An antibody Fv against the acetyltransferase YitI

The surface at stake is a polar one, rich in arginine, with a greasy patch of isoleucine and proline at one side. It belongs to YitI, an uncharacterized N-acetyltransferase from Bacillus subtilis, and an antibody Fv covers it. Every structure and every outcome here is computed; nothing was measured.

Target, YitI: MLEVKTISVEDTYEIRHRILRPHQSIEQCKYKEDHAEGSFHLGVFYDGTLISIASFSPQSQPLLTEASAYRLRGMATLEGYRDQKAGSTLIKHAEHKLAESGVQAVWCNARHHVKGYYAKLGWKELGEPFDIPGIGNHIVMYKTLRTSR

Starting antibody, heavy chain then light chain: VH: QVQLPESGPRLVKPSETLSLTCSVSGETNPNVDNTWTWIRQHPGKGLEWIGNINDNGNTDYSPSLKTRLTISIDTSKNQFYLRLNSATAADTAVYYCARTLSLDYPDHYDVGGLYVWGQGTTVTVSS VL: DIVMTQSPLSLPVTPGEPASISCRSSQSLVNRFGENLLDWYLQKPGQSPQLLIYLASNRFSGVPDRFSGSGSGTYFTLKISRVEAEDVGVYYCMQNYQLPPTFGQGTKVEIK

Predicted starting complex, target first:
């Protein structure tokens, strides 16, 4: 049974380190925006165990015209749980939360070859694919948010 | 066109502090995280990683230097700094600053190579 | 610390001929995504190092396609299909799998 909850940023550090930045120190798992006003962090729990995380912070993107935008970063799911839809469940929960708060868009960076995951969630490409020196080919993905009825 | 000139005293006396500045100029990409790195090359020898600092001020240090080492950043001046206390002749080297980019994605985080290097500055530790 | 061992340490070459440099790590550099956290740098005479290859096999932007990287785990190779005069210098491999990042000793490539 999956449960999405707001968590503290400190609750994200172990999974950020283990999944995203295992070759760096825990200090590199602390984002500048983690404590910015309006930032929030979500966890997905499977039978009480935290298995998936993501963080959302106010951050503009040069190609977005929307006045209020949030960046998704720090999203990670533990290796044994990646077939459970934890990530999509988390993102859908965040989209509703942001829309209810009046936020107009959410965006993230994606490796170009995984953009299909976000496309299934209704996210679109923003701008052209770009190469980042020493890393590879990427695209910004975004979704315009509205309050549903 | 990022440039990373290093500056600081070329001669340091033993037991004194080795202090260097790396100035950052040129284009930056707001979509990526920067990691600023110090590397040194002893006379006639290979390269040694010293440590790094990101734009948040978070550092990683070489374990062999950690007790003497401070790396700091001033984003308002676009500069980052190396301080190595209690210098000895073994610290004589060419010191380089370098830039690495990183990018955060869902389920993955990449750190690139040291794709931009400064020109290097020679520091001699001698009486 | 991960020890990086290059071979050969000195490599005289004739222009137009191939060259090959090996790099061995004291432990695997493969992360959980199958990526090898191994880079190659060239330091030309009197210059700073420059990035050639990242993640074992990807050429950095602007690097000629005569350079190629291969290998996985603990053994990696940099190849130059036809050496040119501008390719002289010292080649270094570097692991970024674990702190601290460490370099090989360097391979000096020079024209005979």

Residues are numbered sequentially along each chain. How does the starting design hold on? In the model, the third heavy-chain loop, CDR-H3, does much of the work. Heavy-chain L101 lies on the target's I132 and P133, D104 forms a salt bridge with the target's R73, D110 forms another with the target's R111, and Y109 stacks against the target's L20 and R21. The light chain adds R32, paired with the target's E79, and F60, resting on the target's P133.

What happens when a charge is removed from the middle of CDR-H3, by heavy-chain D107N? Predicted affinity is higher, and N107 joins the working design. D107 already bonds backbone to backbone with the target's M75, and its side chain bonds to the backbone of T77. N107 keeps both and also packs against the target's R82. Perhaps the aspartate's charge, with no salt bridge to repay it, is a burden here.

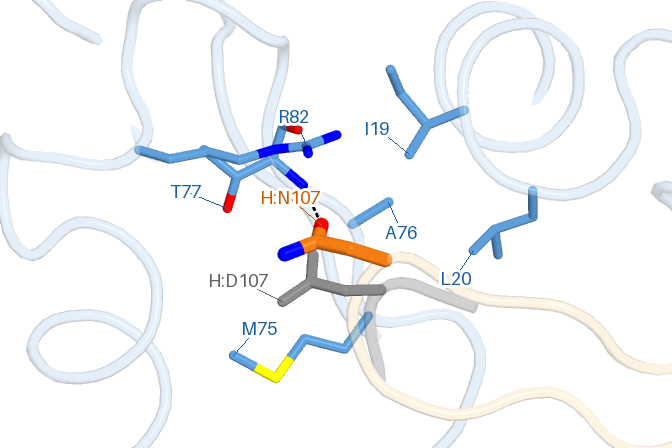
Heavy-chain D107N beside the target's M75, T77 and R82, with the old side chain gray, the new one orange and the target's residues blue. Each close-up shows one of several predicted models, with close polar atoms joined by dashes; only those that persist from model to model count as bonds in the text.

Two places earlier in the same loop sits a tyrosine. Does it need its hydroxyl? Consider heavy-chain Y105F. Predicted affinity is lower, so Y105 stays. The tyrosine hydrogen-bonds to the target's R111 and packs on R111 and V114; F105 still packs widely, on N109, A110, R111 and H138, but the hydrogen bond is gone. Phenylalanine cannot replace it, which may be the cost.

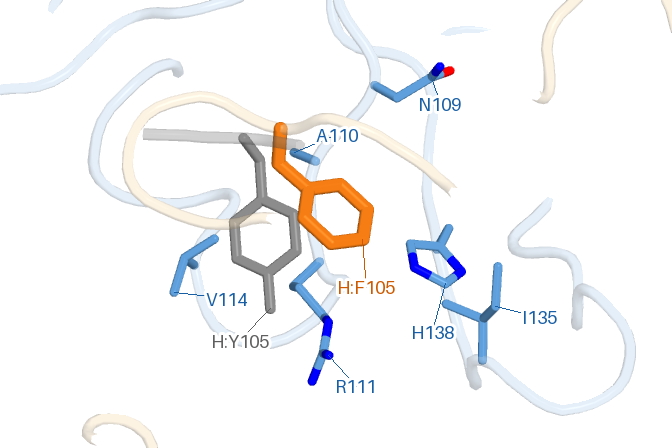
Heavy-chain Y105F near the target's N109, R111, V114 and H138.

Now two mutations at once in CDR-H3: heavy-chain L101S + N107D. How does this design fare? Predicted affinity is lower, and neither is kept. L101 loses its packing on the target's I132 and P133, since the small, polar serine only grazes I135. D107 keeps its bonds to M75 and T77 but gives up R82. The second mutation simply undoes the earlier gain, so how much the serine adds is unclear.

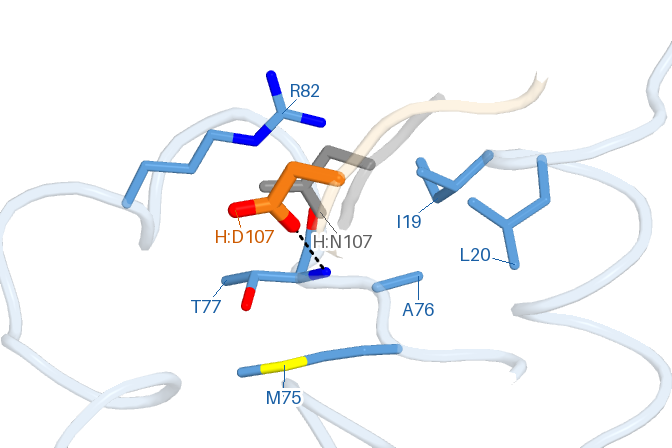
Heavy-chain N107D, with the target's M75, T77 and R82 drawn.

If a neutral amide suits position 107, would a longer one do as well, as in heavy-chain N107Q? Predicted affinity is lower, and N107 remains. Q107 keeps the bonds to the target's M75 and T77, but trades packing on R82 for packing on A76. Elsewhere, heavy-chain D33 loses a salt bridge with the target's R21. The extra length is the likely trouble, as the polar group itself is the same.

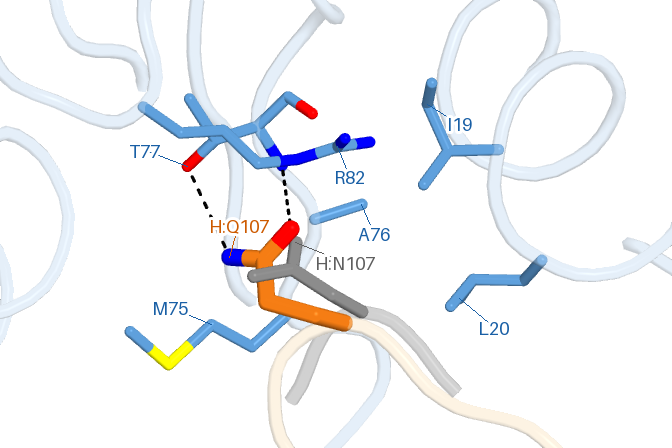
Heavy-chain N107Q beside the target's M75, A76, T77 and R82.

What if two greasy residues of CDR-H3 are trimmed together, by heavy-chain L101V + P106A? Predicted affinity is lower, and the working design is unchanged. V101 shifts its packing from the target's I132 and P133 to I135, while A106 keeps M75 but loses Y118. Both side chains are smaller, which probably means less nonpolar contact, though the pair cannot be separated.

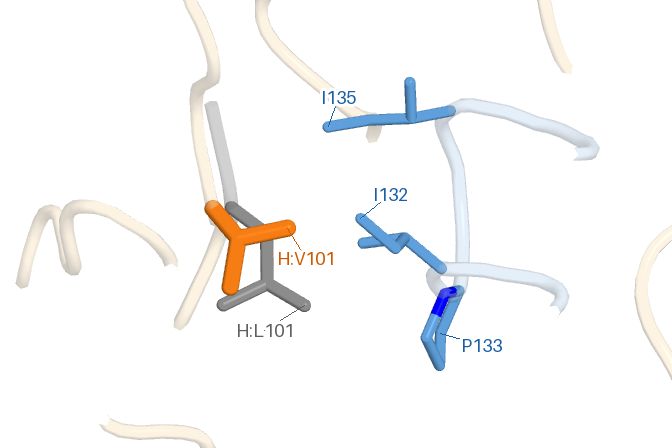
Heavy-chain L101V near the target's I132, P133 and I135.

Each chain carries an asparagine at position 31, in its first CDR loop. What do two serines do there, in heavy-chain N31S + light-chain N31S? Predicted affinity is higher, and both serines are carried forward. Heavy-chain S31 keeps its backbone bond to the target's R71 and its packing on W107, and its side chain now bonds to N109, which the asparagine reached through its backbone. Light-chain S31 just brushes the target's H23, where the asparagine had no steady contact. Nearby, light-chain F33 gains packing on the target's L20. Serine's small size may help, but which chain matters more is unknown.

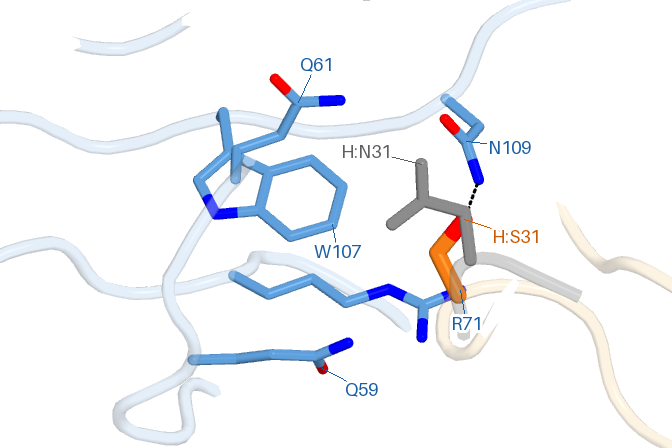
Heavy-chain N31S with the target's R71, W107 and N109.

Can the greasy patch accept charge, from heavy-chain G112R in CDR-H3 + light-chain F60D in CDR-L2? Predicted affinity is lower, and both are dropped. R112 does pack on the target's G134 and I135, where the glycine only skims them. But D60 loses F60's packing on P133, and heavy-chain L101 and Y115 let go of P133 too. An acidic side chain offers little to a proline, a plausible reason, though the two mutations arrive together.

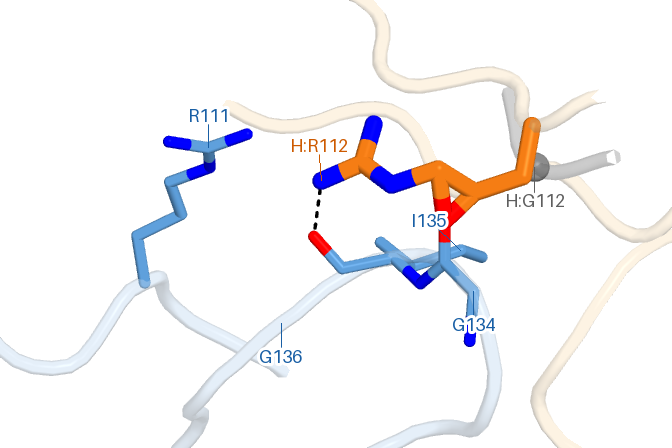
Heavy-chain G112R near the target's R111, G134 and I135.

Does a residue at the very edge matter? Take heavy-chain P30M, in CDR-H1. Predicted affinity is lower, and P30 stays. The proline makes only faint contact with the target's Q59 and R71, and the methionine makes none that lasts. Its neighbor S31 also loses the side-chain bond to the target's N109. These small changes do not fully explain the result.

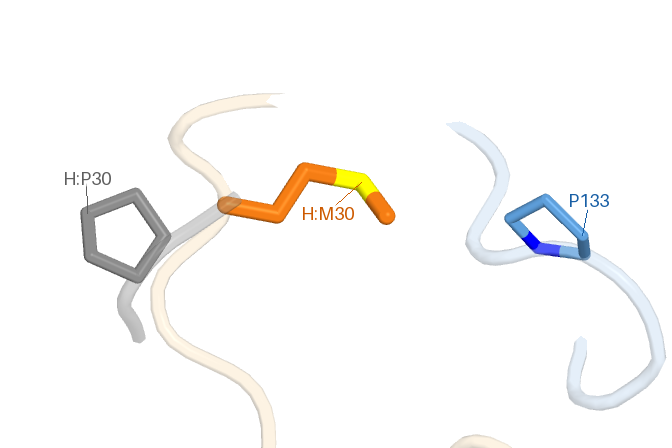
Heavy-chain P30M, with the target's P133 drawn.

Back to position 105: could a smaller, more polar ring serve, as in heavy-chain Y105H? Predicted affinity is far lower, and the tyrosine stays. H105 packs on the target's A110 and R111 but loses the hydrogen bond to R111. Phenylalanine lost that bond too, without so large a drop, so the imidazole's smaller size or greater polarity probably adds to the harm.

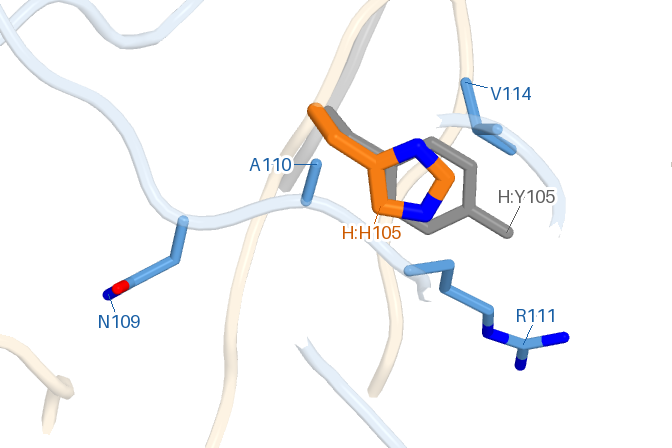
Heavy-chain Y105H beside the target's A110, R111 and V114.

On the light chain, framework residue Y54 packs on the target's G134. What does a long, charged side chain do instead, in light-chain Y54R? Predicted affinity is higher, and R54 enters the working design. Its side chain hydrogen-bonds to the backbone of G134, a role that suits arginine. Yet light-chain E35 loses its salt bridge with the target's R111, and heavy-chain D104 loses one with R21, so the contacts alone do not settle why the balance is favorable.

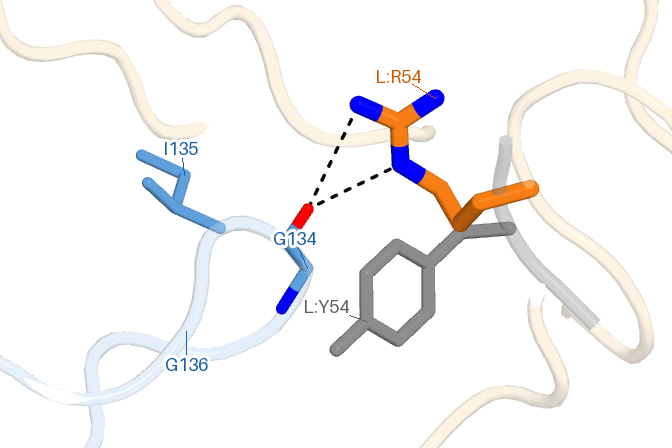
Light-chain Y54R near the target's G134 and I135.

Would a larger, aromatic residue grip the greasy patch better than leucine, as in heavy-chain L101Y? Predicted affinity is lower, and L101 stays. Y101 packs on the same target residues, I132 and P133, and heavy-chain D104 even gains a salt bridge with the target's R21. Heavy-chain S31 loses its bond to N109. Tyrosine's bulk may fit less well, but the contacts at 101 do not show it.

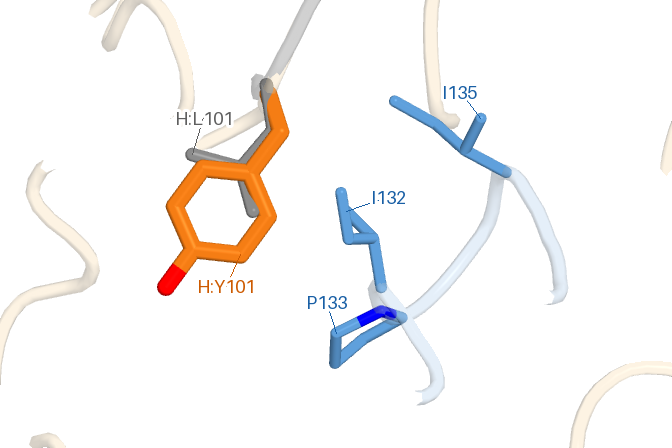
Heavy-chain L101Y with the target's I132, P133 and I135.

How much do the polar bonds at position 107 matter? Heavy-chain N107L puts that to the test. Predicted affinity is far lower, and N107 remains. Leucine keeps the packing on the target's R82 but loses both the backbone bond to M75 and the side-chain bond to T77. A hydrocarbon side chain cannot make the latter, which likely accounts for much of the fall.

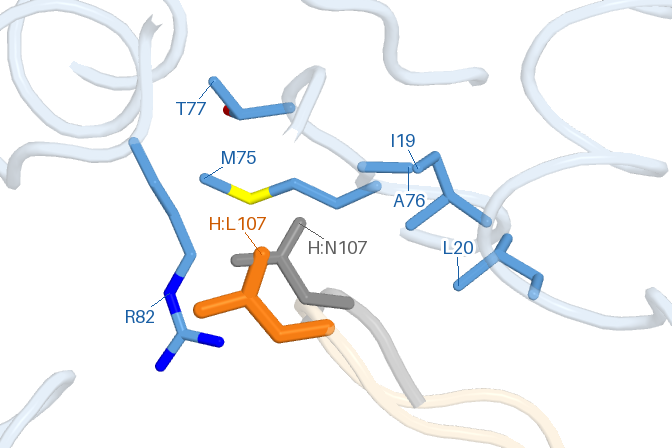
Heavy-chain N107L beside the target's M75, T77 and R82.

What of heavy-chain L101S + light-chain R54Y, one mutation on each chain? Predicted affinity is lower, and neither is kept. S101 barely meets the target's I132, P133 and I135. Y54 packs on G134 and I135 but gives up the bond to G134's backbone, even as light-chain E35 regains its salt bridge with R111. Since R54Y reverses an earlier gain, the serine's own share again stays hidden.

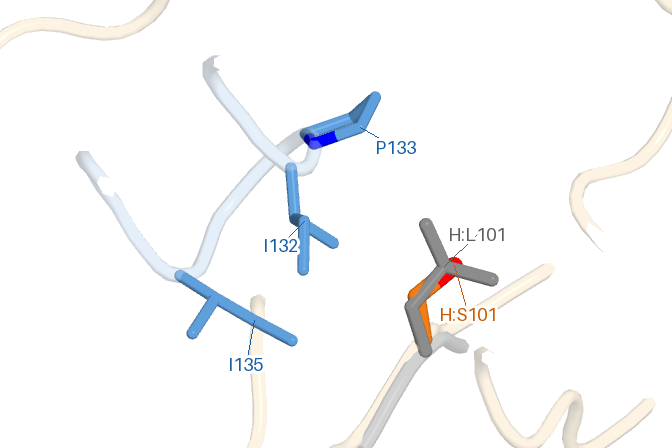
Heavy-chain L101S near the target's I132, P133 and I135.

Does heavy-chain Y105F behave the same now that the surroundings have changed? Predicted affinity is about the same, and the working design keeps its tyrosine. F105 still packs on the target's R111, but loses the hydrogen bond to R111 and the contact with V114. Heavy-chain H108 now bonds to R111, which may offset the loss.

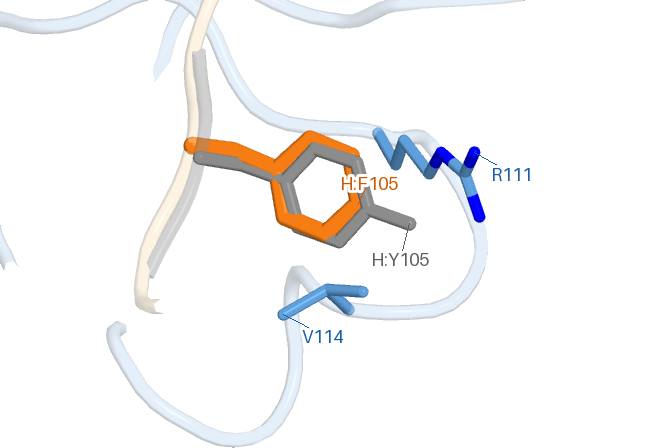
Heavy-chain Y105F with the target's R111 and V114.

And a purely greasy ring at 101, heavy-chain L101F? Predicted affinity is lower, and leucine holds its place. F101 packs on the target's I132 and P133 and adds I135, so the listed contacts look richer, not poorer. They offer no explanation; the ring's larger size is only a possible one.

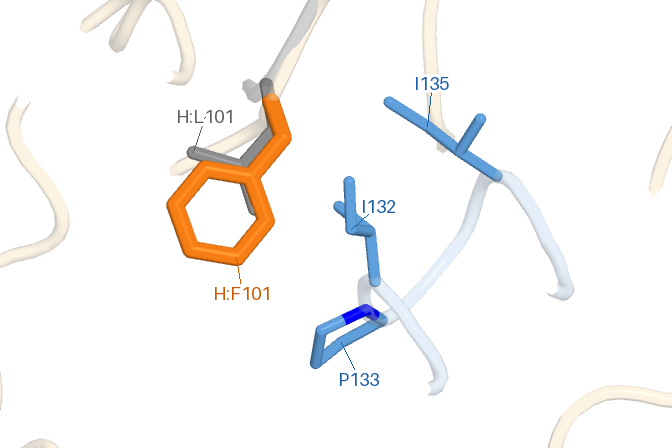
Heavy-chain L101F beside the target's I132, P133 and I135.

What if a tyrosine that touches an arginine becomes an arginine itself, in heavy-chain Y109R? Predicted affinity is far lower, and Y109 stays. The tyrosine packs on the target's L20 and R21 and hydrogen-bonds to R21. R109 bonds to Q24 instead, loses L20, and sets its positive charge close to R21's. Like charges repel, the probable cause.

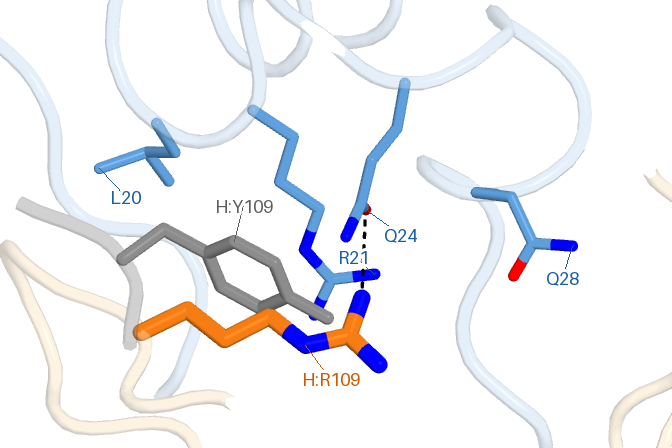
Heavy-chain Y109R near the target's L20, R21 and Q24.

Next door, heavy-chain H108 barely meets the target's L20. Is there room to improve it with heavy-chain H108Y? Predicted affinity is about the same, and H108 is kept. Y108 packs on the target's R111, but light-chain R32 loses its salt bridge with E79, and heavy-chain L103 loses its packing on H138. Gains and losses may roughly cancel.

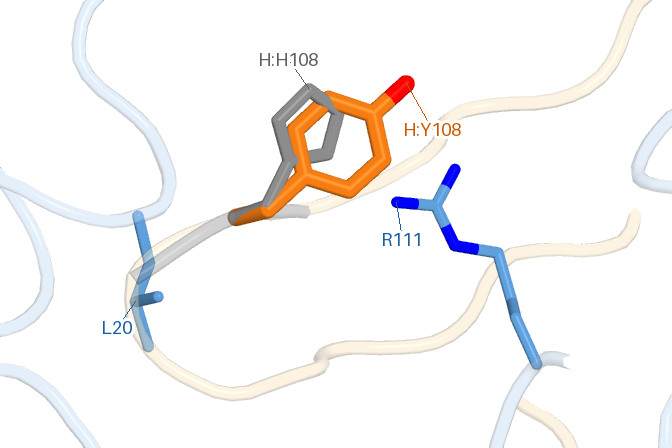
Heavy-chain H108Y with the target's L20 and R111.

So which design is best? It is the one carrying heavy-chain N31S + D107N and light-chain N31S + Y54R, and its predicted affinity is far higher than the starting design's.

Best design, heavy chain then light chain: VH: QVQLPESGPRLVKPSETLSLTCSVSGETNPSVDNTWTWIRQHPGKGLEWIGNINDNGNTDYSPSLKTRLTISIDTSKNQFYLRLNSATAADTAVYYCARTLSLDYPNHYDVGGLYVWGQGTTVTVSS VL: DIVMTQSPLSLPVTPGEPASISCRSSQSLVSRFGENLLDWYLQKPGQSPQLLIRLASNRFSGVPDRFSGSGSGTYFTLKISRVEAEDVGVYYCMQNYQLPPTFGQGTKVEIK

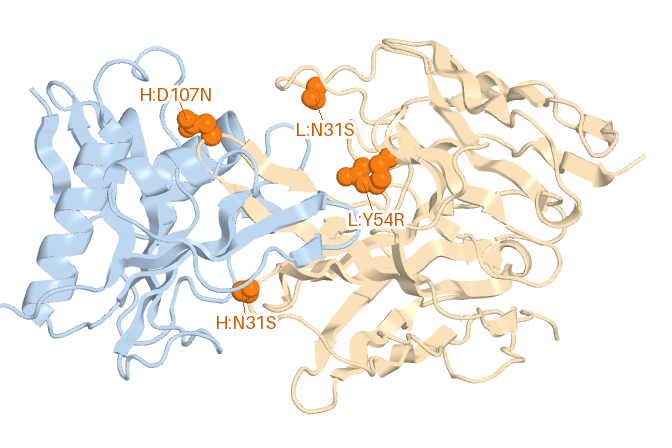
The whole final complex, with the target pale blue, the antibody pale orange and the changed side chains as orange spheres.

What, then, does this target want from a binder? The predictions favor a short, neutral amide at heavy-chain 107, able to bond with the target's M75 and T77: aspartate and glutamine are predicted to be weaker, and leucine far weaker. At heavy-chain 101, facing I132 and P133, they favor leucine. Tyrosine and phenylalanine each lower predicted affinity alone; serine and valine appear only in company, so their own cost is less certain. At heavy-chain 105, beside R111, an aromatic ring is favored over histidine, while the value of tyrosine's hydroxyl depends on the surrounding design. Heavy-chain 109 favors tyrosine, and a positive charge next to the target's R21 is best avoided. Arginine at light-chain 54 is favored for reaching G134. Serine at position 31 of both chains is favored as a pair, with the credit undivided. Heavy-chain D33, D104 and D110, which pair with the target's arginines in the final model, and light-chain R32, which pairs with E79, were never varied, so their importance is an inference from charge alone.